Student: What is the target, and where does the antibody sit on it?

Tutor: It is the ACB domain of human acyl-CoA-binding domain-containing protein 4. The modelled site spans several helices and neighbouring loops, mixing aromatic, aliphatic and charged side chains.

Student: Here is the target sequence: CQKQFQAAVSVIQNLPKNGSYRPSYEEMLRFYSYYKQATMGPCLVPRPGFWDPIGRYKWDAWNSLGKMSREEAMSAYITEMKLVAQKVID

And here is the starting antibody Fv: VH: QVQLVQSGAEVKKPGASVKVSCKASGYTFTEYSINWMRQAPGQGLEWMGWIMVLIGLTTYADKFQGRVTFTLDTSISTAYMELSRLRSDDTAVYYCARGEGAFPIYFDYWGQGTLVTVSS VL: DVVMTQSPLSLPVTLGQPASISCRSSQSLPKTHGFYFLHWYLQKPGQSPQLLIYLASYRYSGVPDRFSGSGSGTDFTLKISRVEAEDVGVYYCMQNTNTLATFGQGTKLEIK

Predicted starting complex, target first:
């Protein structure tokens, strides 16, 4: 997983700079949630208060992964990065 | 405390390129985006694009597509904006700003600005 | 492209009086995860812009409660209940509903 993650990051960094791909907030939120689960494990921090809507948005995405293992989250992250890399190439 | 410090003013001739740096401190660099804006003298703000620091993915405004490149050096928490084939109407103050939550949602901290002057 | 049109472009106001700035989008802004991605910035003379209001109506940390934001769809408003001398500057709205940001032209607030 770690070597495949590094490879996926390298592919993204070397993609053509003049592509027209524009990620949605949903795509970016998936990256965030898988990254947090892979690096921090299941969400164990309390949900932010209603005065922090962005924090709640991020927390809900991370918390939605439930008990997904770190290894499963790394695989999901790598899969999502490969999909994004393909969209940038296309 | 969160801080974005940009490189100093630049004077360039038409046709040249300029590369502005934006050094971040006081937060986890990979957890936020970097957005680039510019402001011509006496004019309003213009968004140029952003970079998702976590994965290096870039999005450029259509006006700048093909002339601008955003890059990162995460080892020193620094973002770069390079604008090529400069014209006199590229004279502006260039700003970097941090986007909340790895996304370009809102820009809560801004660099001090970098004046780029393009003249013959 | 989503074009943001501010009015007025110049706003002279007497100290202590209310002020209102309008921001209109060329397309109805959809809600993204329950929020309008519409934000307000103030650029004081000689300074970098600073965030005032995010997601149409949320005040950023440290912003006085005399500032409020509202709106939906195509029409958004920033209100200042009582203008103070430190409120002088250029106000910008910005939308980034699809990660592509566009700013309004700016509204210059001055004390008359």
């Amino acid at each position: 997983c770690q070597k495949q993650f590094q490879a996926a990051v390298s592919v993204i960094q070397n993609l053509p700079k003049n592509g027209s791909y524009r990620p949605s907030y949903e795509e970016m939120l998936r990256f965030y949630s898988y990254y947090k689960q892979a690096t921090m494990g299941p969400c164990l921090v309390p949900r932010p208060g209603f005065w922090d809507p962005i924090g709640r948005y991020k927390w809900d995405a991370w918390n939605s992964l439930g008990k997904m293992s770190r290894e499963e989250a790394m695989s999901a992250y790598i899969t999502e990065m490969k999909l994004v890399a393909q969209k940038v190439i296309d | 405390q969160v801080q974005l410090v940009q490189s100093g003013a630049e004077v360039k001739k038409p046709g040249a390129s300029v590369k502005v740096s934006c050094k971040a401190s006081g937060y986890t660099f990979t957890e936020y985006s970097i957005n680039w804006m510019r402001q011509a003298p006496g004019q309003g703000l213009e968004w140029m694009g952003w970079i998702m620091v976590l994965i290096g993915l870039t999005t450029y405004a259509d006006k700048f597509q093909g002339r601008v490149t955003f890059t990162l050096d995460t080892s020193i928490s620094t973002a770069y904006m390079e604008l090529s084939r400069l014209r006199s109407d590229d004279t502006a103050v260039y700003y970097c700003a941090r986007g909340e939550g790895a996304f370009p949602i809102y820009f809560d901290y801004w660099g001090q600005g970098t004046l780029v002057t393009v003249s013959s | 492209d989503v074009v943001m049109t501010q009015s007025p472009l110049s706003l002279p106001v007497t100290l202590g009086q209310p002020a209102s700035i309008s921001c209109r989008s060329s397309q109805s802004l959809p809600k993204t995860h329950g929020f309008y991605f519409l934000h307000w910035y103030l650029q004081k003379p000689g300074q970098s812009p600073q965030l005032l209001i995010y997601l149409a109506s949320y005040r950023y940390s440290g912003v006085p409660d005399r500032f409020s934001g509202s709106g939906s769809g195509t029409d958004f408003t920033l209100k200042i209940s009582r203008v103070e001398a430190e409120d002088v500057g250029v106000y910008y709205c910005m939308q980034n509903t699809n990660t592509l940001a566009t700013f309004g032209q700016g509204t210059k607030l001055e004390i008359k």

How should I read the comparisons?

Tutor: All structures and binding outcomes here are computed predictions, not experimental measurements. H: and L: mark the heavy and light chains, numbered sequentially rather than by an antibody scheme; target residues have no prefix. Each variant is compared with the parent, the best design so far, and its mutations are kept only if it improves on it.

Student: What does H:G101->D/L:L100->E do?

Tutor: Predicted stability stays about the same. H:G101 in CDR-H3 only grazes K58, whereas aspartate forms a salt bridge with it and rests against Y32. In CDR-L3, glutamate keeps the leucine's contact with R22 and adds a salt bridge. The cost of taking these charges out of water may offset their attraction.

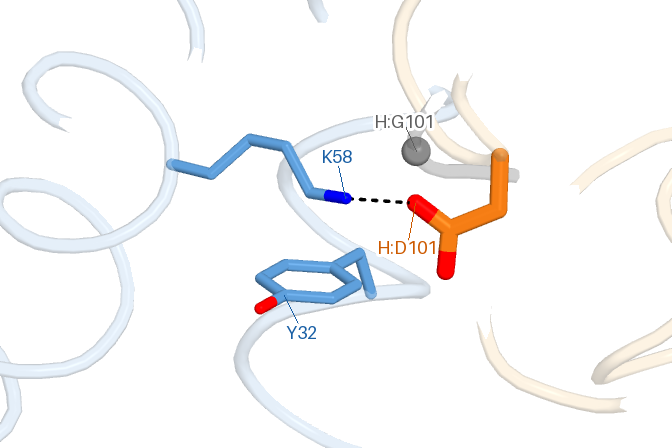
H:G101->D beside Y32 and K58, with the old side chain gray, the new one orange and target residues blue. These views use one predicted model apiece and draw its polar contacts as dashes; only those that persist from model to model count as bonds in the text.

Student: And H:T59->L/L:T99->F?

Tutor: This pair is predicted to destabilize the complex. In the parent, H:T59 lies against R22 and L:T99 against Y25. Larger side chains might crowd those spots, but the variant has no reliable modelled arrangement, and neither mutation can be blamed alone.

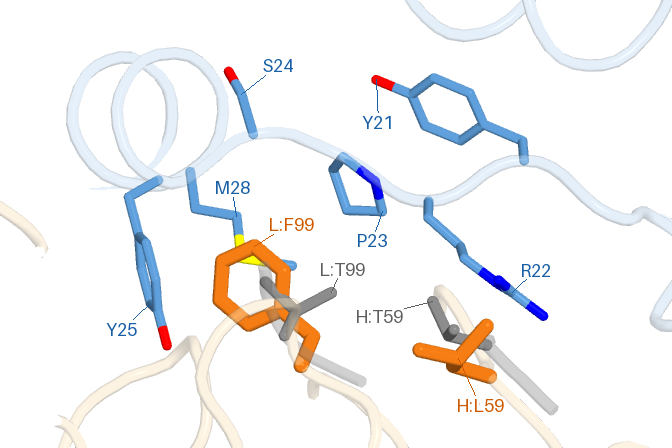
H:T59->L/L:T99->F with the target stretch from Y21 to Y25, plus M28.

Student: What about H:L54->I?

Tutor: It is predicted to leave stability essentially unchanged. Both isomers touch Y35 from CDR-H2, suggesting that this hydrophobic contact tolerates different branching.

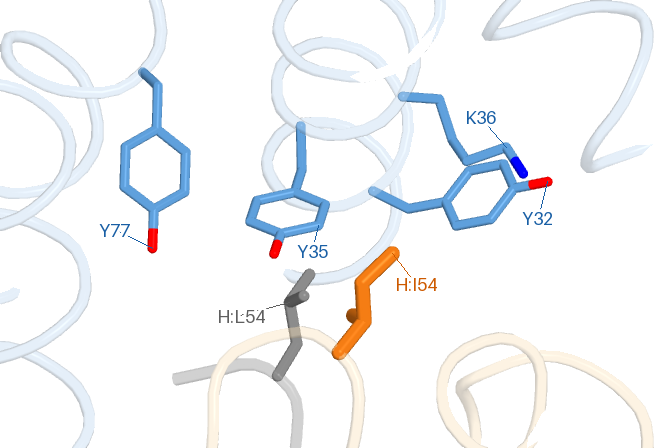
H:L54->I among Y32, Y35, K36 and Y77.

Student: How does L:H33->R fare?

Tutor: The prediction is neutral. This CDR-L1 histidine hydrogen-bonds to E26 and Y57. Arginine still lies against Y57 and forms a salt bridge with E26, apparently an even exchange of polar interactions.

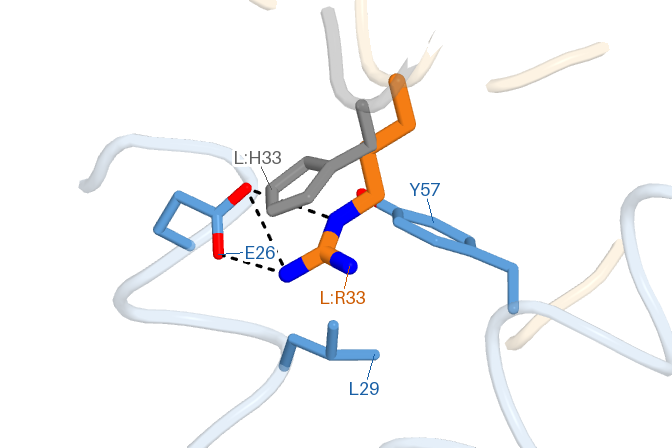
L:H33->R near E26, L29 and Y57.

Student: And L:Y58->M, in CDR-L2?

Tutor: No appreciable change in stability is predicted. The tyrosine rests on P53 in a target loop, and flexible methionine reaches W51 as well. The ring seems dispensable when another nonpolar group covers the proline.

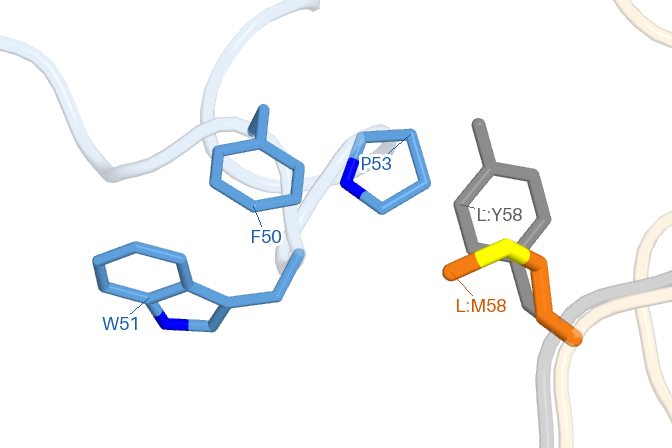
L:Y58->M beside F50, W51 and P53.

Student: What happens with H:P104->W?

Tutor: It is predicted to stabilize the complex, and this variant becomes the parent. The CDR-H3 proline touches Y25 and M28 and makes a backbone hydrogen bond to Y25. Tryptophan gives up Y25 but spreads across M28, L29 and Y32. Covering that hydrophobic helix surface may outweigh the loss in this particular background.

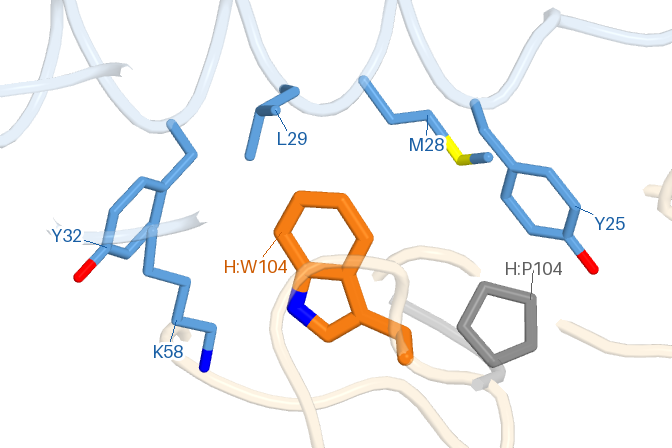
H:P104->W with Y25, M28, L29, Y32 and K58.

Student: What does H:I55->V change?

Tutor: Very little in predicted stability. Valine keeps the isoleucine's contacts with I12 and F31 and also meets Y77, so this patch appears to accept either branched side chain.

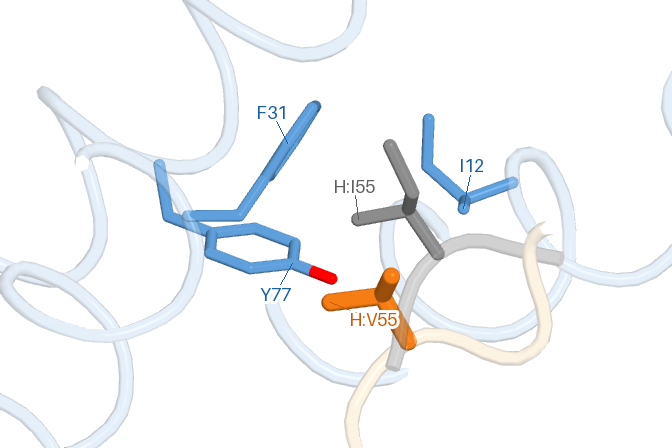
H:I55->V near I12, F31 and Y77.

Student: How about L:H33->N?

Tutor: That mutation is predicted to destabilize the complex. Asparagine still touches and hydrogen-bonds to Y57, but loses the histidine's bond to E26. It may be too short to span both, as histidine and arginine can.

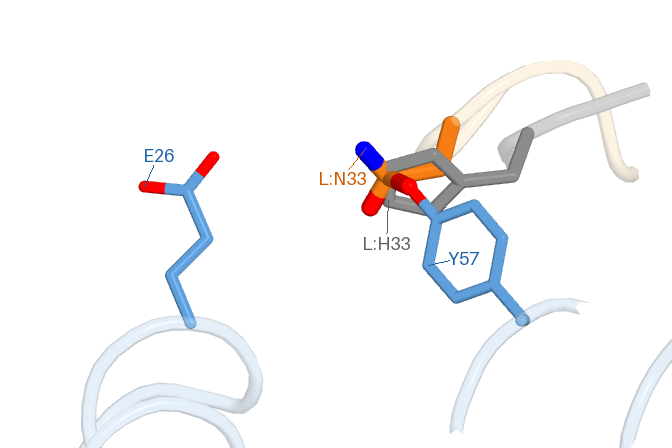
L:H33->N with E26 and Y57.

Student: And nearby, L:F35->I?

Tutor: A slight destabilization is predicted. Phenylalanine sits against P53, while isoleucine touches both P53 and Y57. The contacts do not explain the small decline.

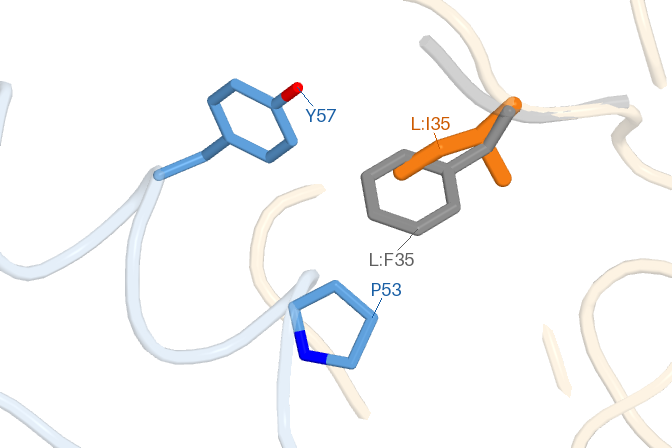
L:F35->I beside P53 and Y57.

Student: What does L:H33->R do now that the parent carries H:W104?

Tutor: Again it is predicted neither to stabilize nor to destabilize the complex. Arginine replaces the hydrogen bond to E26 with a salt bridge, stays against Y57 and reaches L29. This fits the idea that reach matters more here than charge.

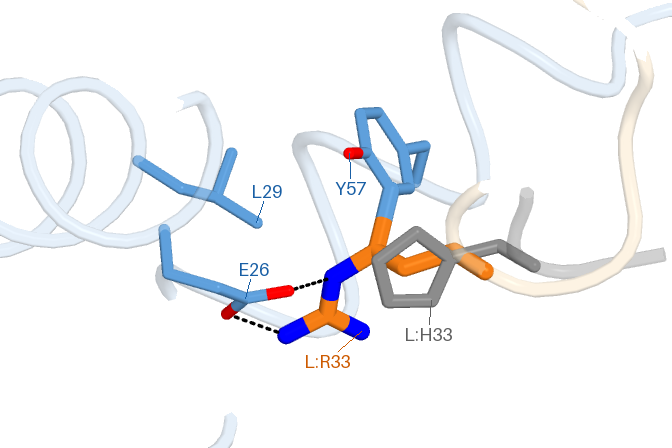
L:H33->R alongside E26, L29 and Y57.

Student: What if H:L54->I/H:I55->V come together?

Tutor: Predicted stability remains level with the parent. H:I54 keeps the leucine's contacts with Y32 and Y35 and adds K36, while H:V55 trades I12 and F31 for Y35. The loop seems able to settle on different partners at little cost.

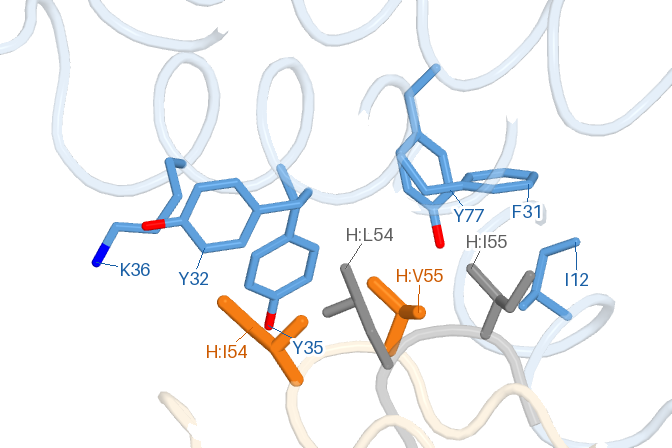
H:L54->I/H:I55->V among I12, F31, Y32, Y35, K36 and Y77.

Student: What comes of H:W50->E/H:G101->W?

Tutor: Together they are predicted to destabilize the complex. H:W50 covers Y25 and M28; glutamate abandons both for a salt bridge with R22. H:G101 makes a backbone hydrogen bond to K58; tryptophan instead lies against M28 and Y32. The antibody shifts, and H:I55 loses I12 and F31. Lost aromatic packing, added bulk or both could be responsible.

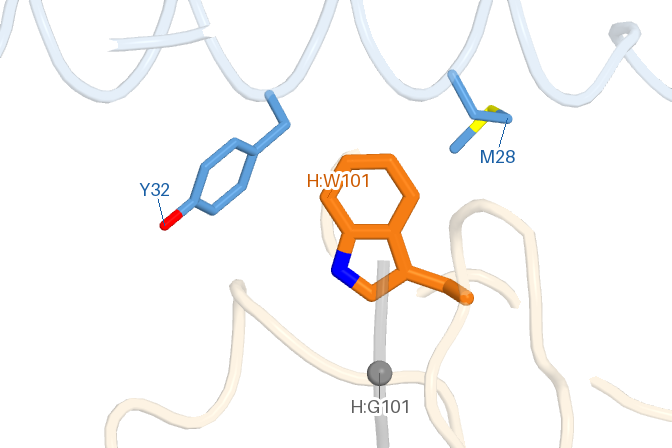
H:G101->W near M28 and Y32, with the old binder superimposed on the new pose.

Student: And H:G56->Y/L:L100->D?

Tutor: The complex is predicted to be about as stable as before. Tyrosine exchanges the glycine's backbone hydrogen bond to K17 for contact with V9, I12 and Q13. Aspartate stays against R22, as leucine does, and adds a salt bridge. Elsewhere H:E31 loses its salt bridge with K36, so gains and losses may cancel.

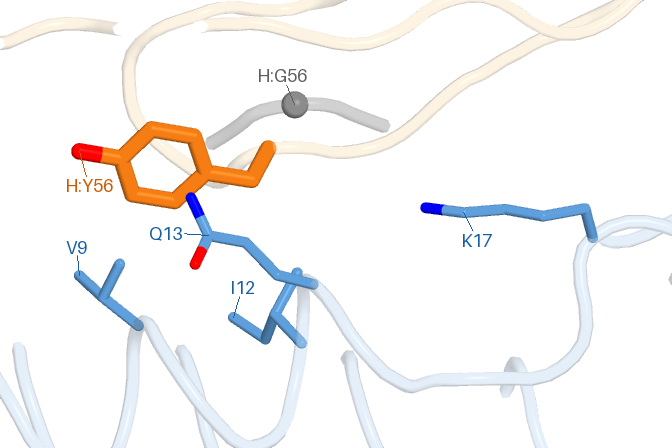
H:G56->Y with V9, I12, Q13 and K17.

Student: How does L:Y58->W compare?

Tutor: It makes no real difference to predicted stability. Like methionine, tryptophan keeps P53 and adds W51, suggesting that extra coverage of this loop is worth little.

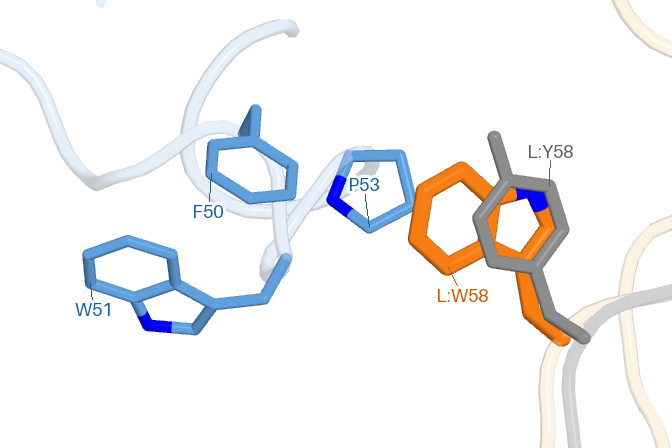
L:Y58->W beside F50, W51 and P53.

Student: What about H:W104->M/L:F35->N?

Tutor: Stability is predicted to hold roughly steady. Methionine touches Y25 in place of M28, L29 and Y32, and asparagine only brushes P53, where phenylalanine rests. The antibody also repositions, bringing H:E100 against I54. That rearrangement may compensate for lost packing, but the mutations' separate effects are unknown.

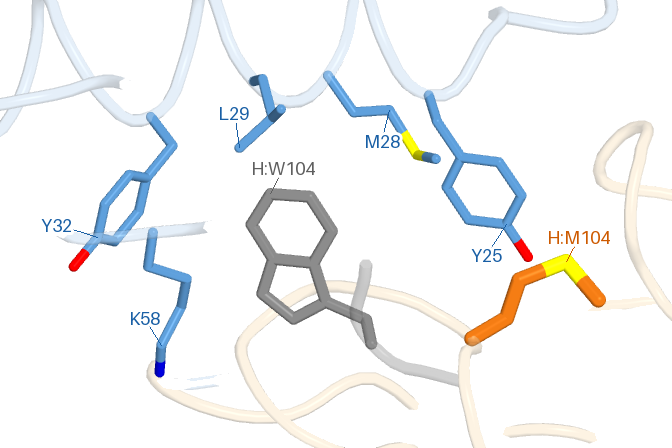
H:W104->M with Y25, M28, L29, Y32 and K58.

Student: And L:F37->N?

Tutor: Destabilization is predicted. The CDR-L1 phenylalanine lies against Y25, and a small polar amide is probably a poor substitute for its ring. The variant cannot be placed on the target with confidence, so its contacts are unknown.

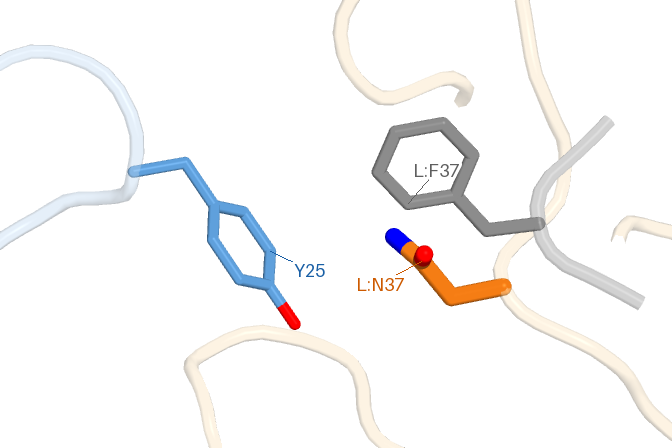
L:F37->N next to Y25.

Student: What does H:S33->V/H:I55->V do?

Tutor: It is predicted to stabilize the complex slightly, and both mutations enter the parent. In CDR-H1, H:S33 has no consistent target contact, while valine just reaches M28. H:V55 keeps F31, leaves I12 and meets Y77 and M81. Since H:I55->V alone is neutral, the gain plausibly comes from H:V33 or from the combination.

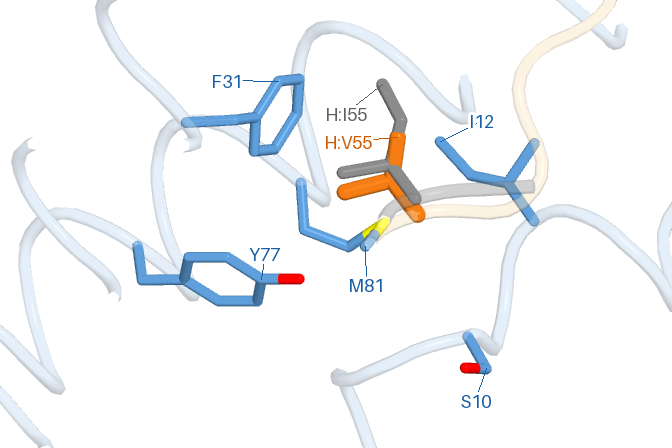
H:I55->V among S10, I12, F31, Y77 and M81.

Student: How does H:A102->K fare?

Tutor: Lysine here is predicted to destabilize the complex. It touches I54 and Y57 just as alanine does, so its partners offer no explanation. A long, positively charged side chain may be uncomfortable on this largely nonpolar surface near K58.

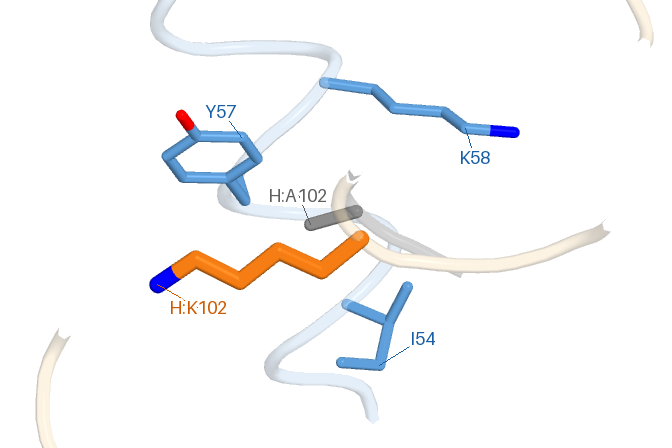
H:A102->K near I54, Y57 and K58.

Student: And H:W104->P?

Tutor: Restoring proline is predicted to stabilize the complex greatly, and this variant becomes the parent. Tryptophan touches M28, L29, Y32 and K58; proline keeps M28 and recovers both its packing against Y25 and the backbone hydrogen bond. Elsewhere, H:E31 hydrogen-bonds to Y35, H:L54 reaches F5 and H:Y60 makes a backbone hydrogen bond to R22.

The opposite mutation is favored earlier, and the backgrounds differ only by H:V33 and H:V55. Perhaps the valines permit a seating that suits proline better, though the contacts do not establish how.

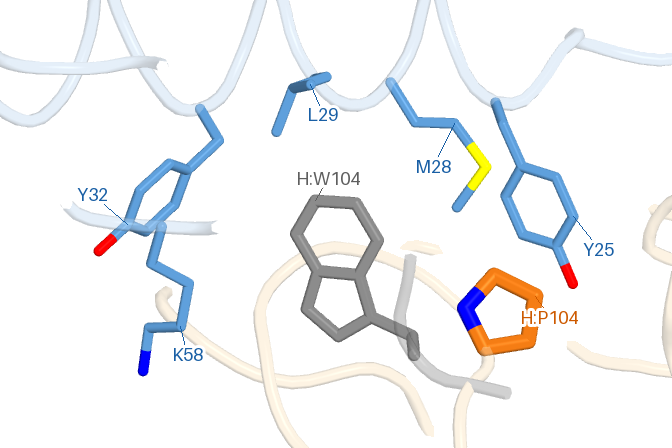
H:W104->P with Y25, M28, L29, Y32 and K58.

Student: Which design is best overall?

Tutor: That latest parent, with this sequence: VH: QVQLVQSGAEVKKPGASVKVSCKASGYTFTEYVINWMRQAPGQGLEWMGWIMVLVGLTTYADKFQGRVTFTLDTSISTAYMELSRLRSDDTAVYYCARGEGAFPIYFDYWGQGTLVTVSS VL: DVVMTQSPLSLPVTLGQPASISCRSSQSLPKTHGFYFLHWYLQKPGQSPQLLIYLASYRYSGVPDRFSGSGSGTDFTLKISRVEAEDVGVYYCMQNTNTLATFGQGTKLEIK

It differs from the start only by H:S33->V/H:I55->V, yet is predicted to form a far more stable complex, with a confidently modelled interface.

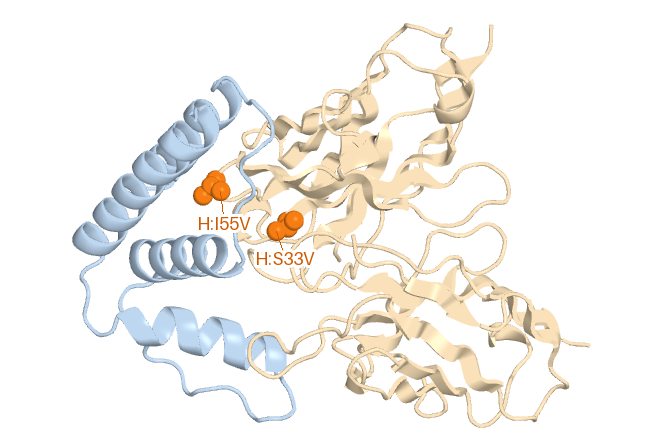
The whole final complex, with the target pale blue, the binder pale orange and the side chains changed by H:S33->V/H:I55->V as orange spheres.

Student: So what does this target want from a binder?

Tutor: The predictions favor a hydrophobic core around Y25 and M28, supplied by the rings of H:W50, H:F103 and L:F37 together with H:P104. Backbone hydrogen bonds from H:P104 and L:N96 also hold Y25. Proline is preferred when H:V33 and H:V55 are present and tryptophan when they are absent, so those positions are best judged together.

On one side, aliphatic H:L54, H:V55 and H:L57 cover the surface containing I12, F31, Y35 and Y77. On the other, H:I105, H:Y106, L:F35 and L:L55 supply nonpolar packing around P53 and I54, while L:Y58 tolerates methionine or tryptophan. Beside Y57, L:H33 can be histidine or arginine, although the best design lacks its bond to E26. Acidic H:D62 and H:E100 pair with R22 and K58, but variants adding salt bridges there show no predicted gain.

The predictions disfavor asparagine at L:H33 or L:F37, lysine at H:A102 and, mildly, isoleucine at L:F35. They also disfavor enlarging H:T59 and L:T99 together, or making H:W50 acidic while adding bulk at H:G101. Overall, they favor side chains that fit well together over ones that simply touch more of the target.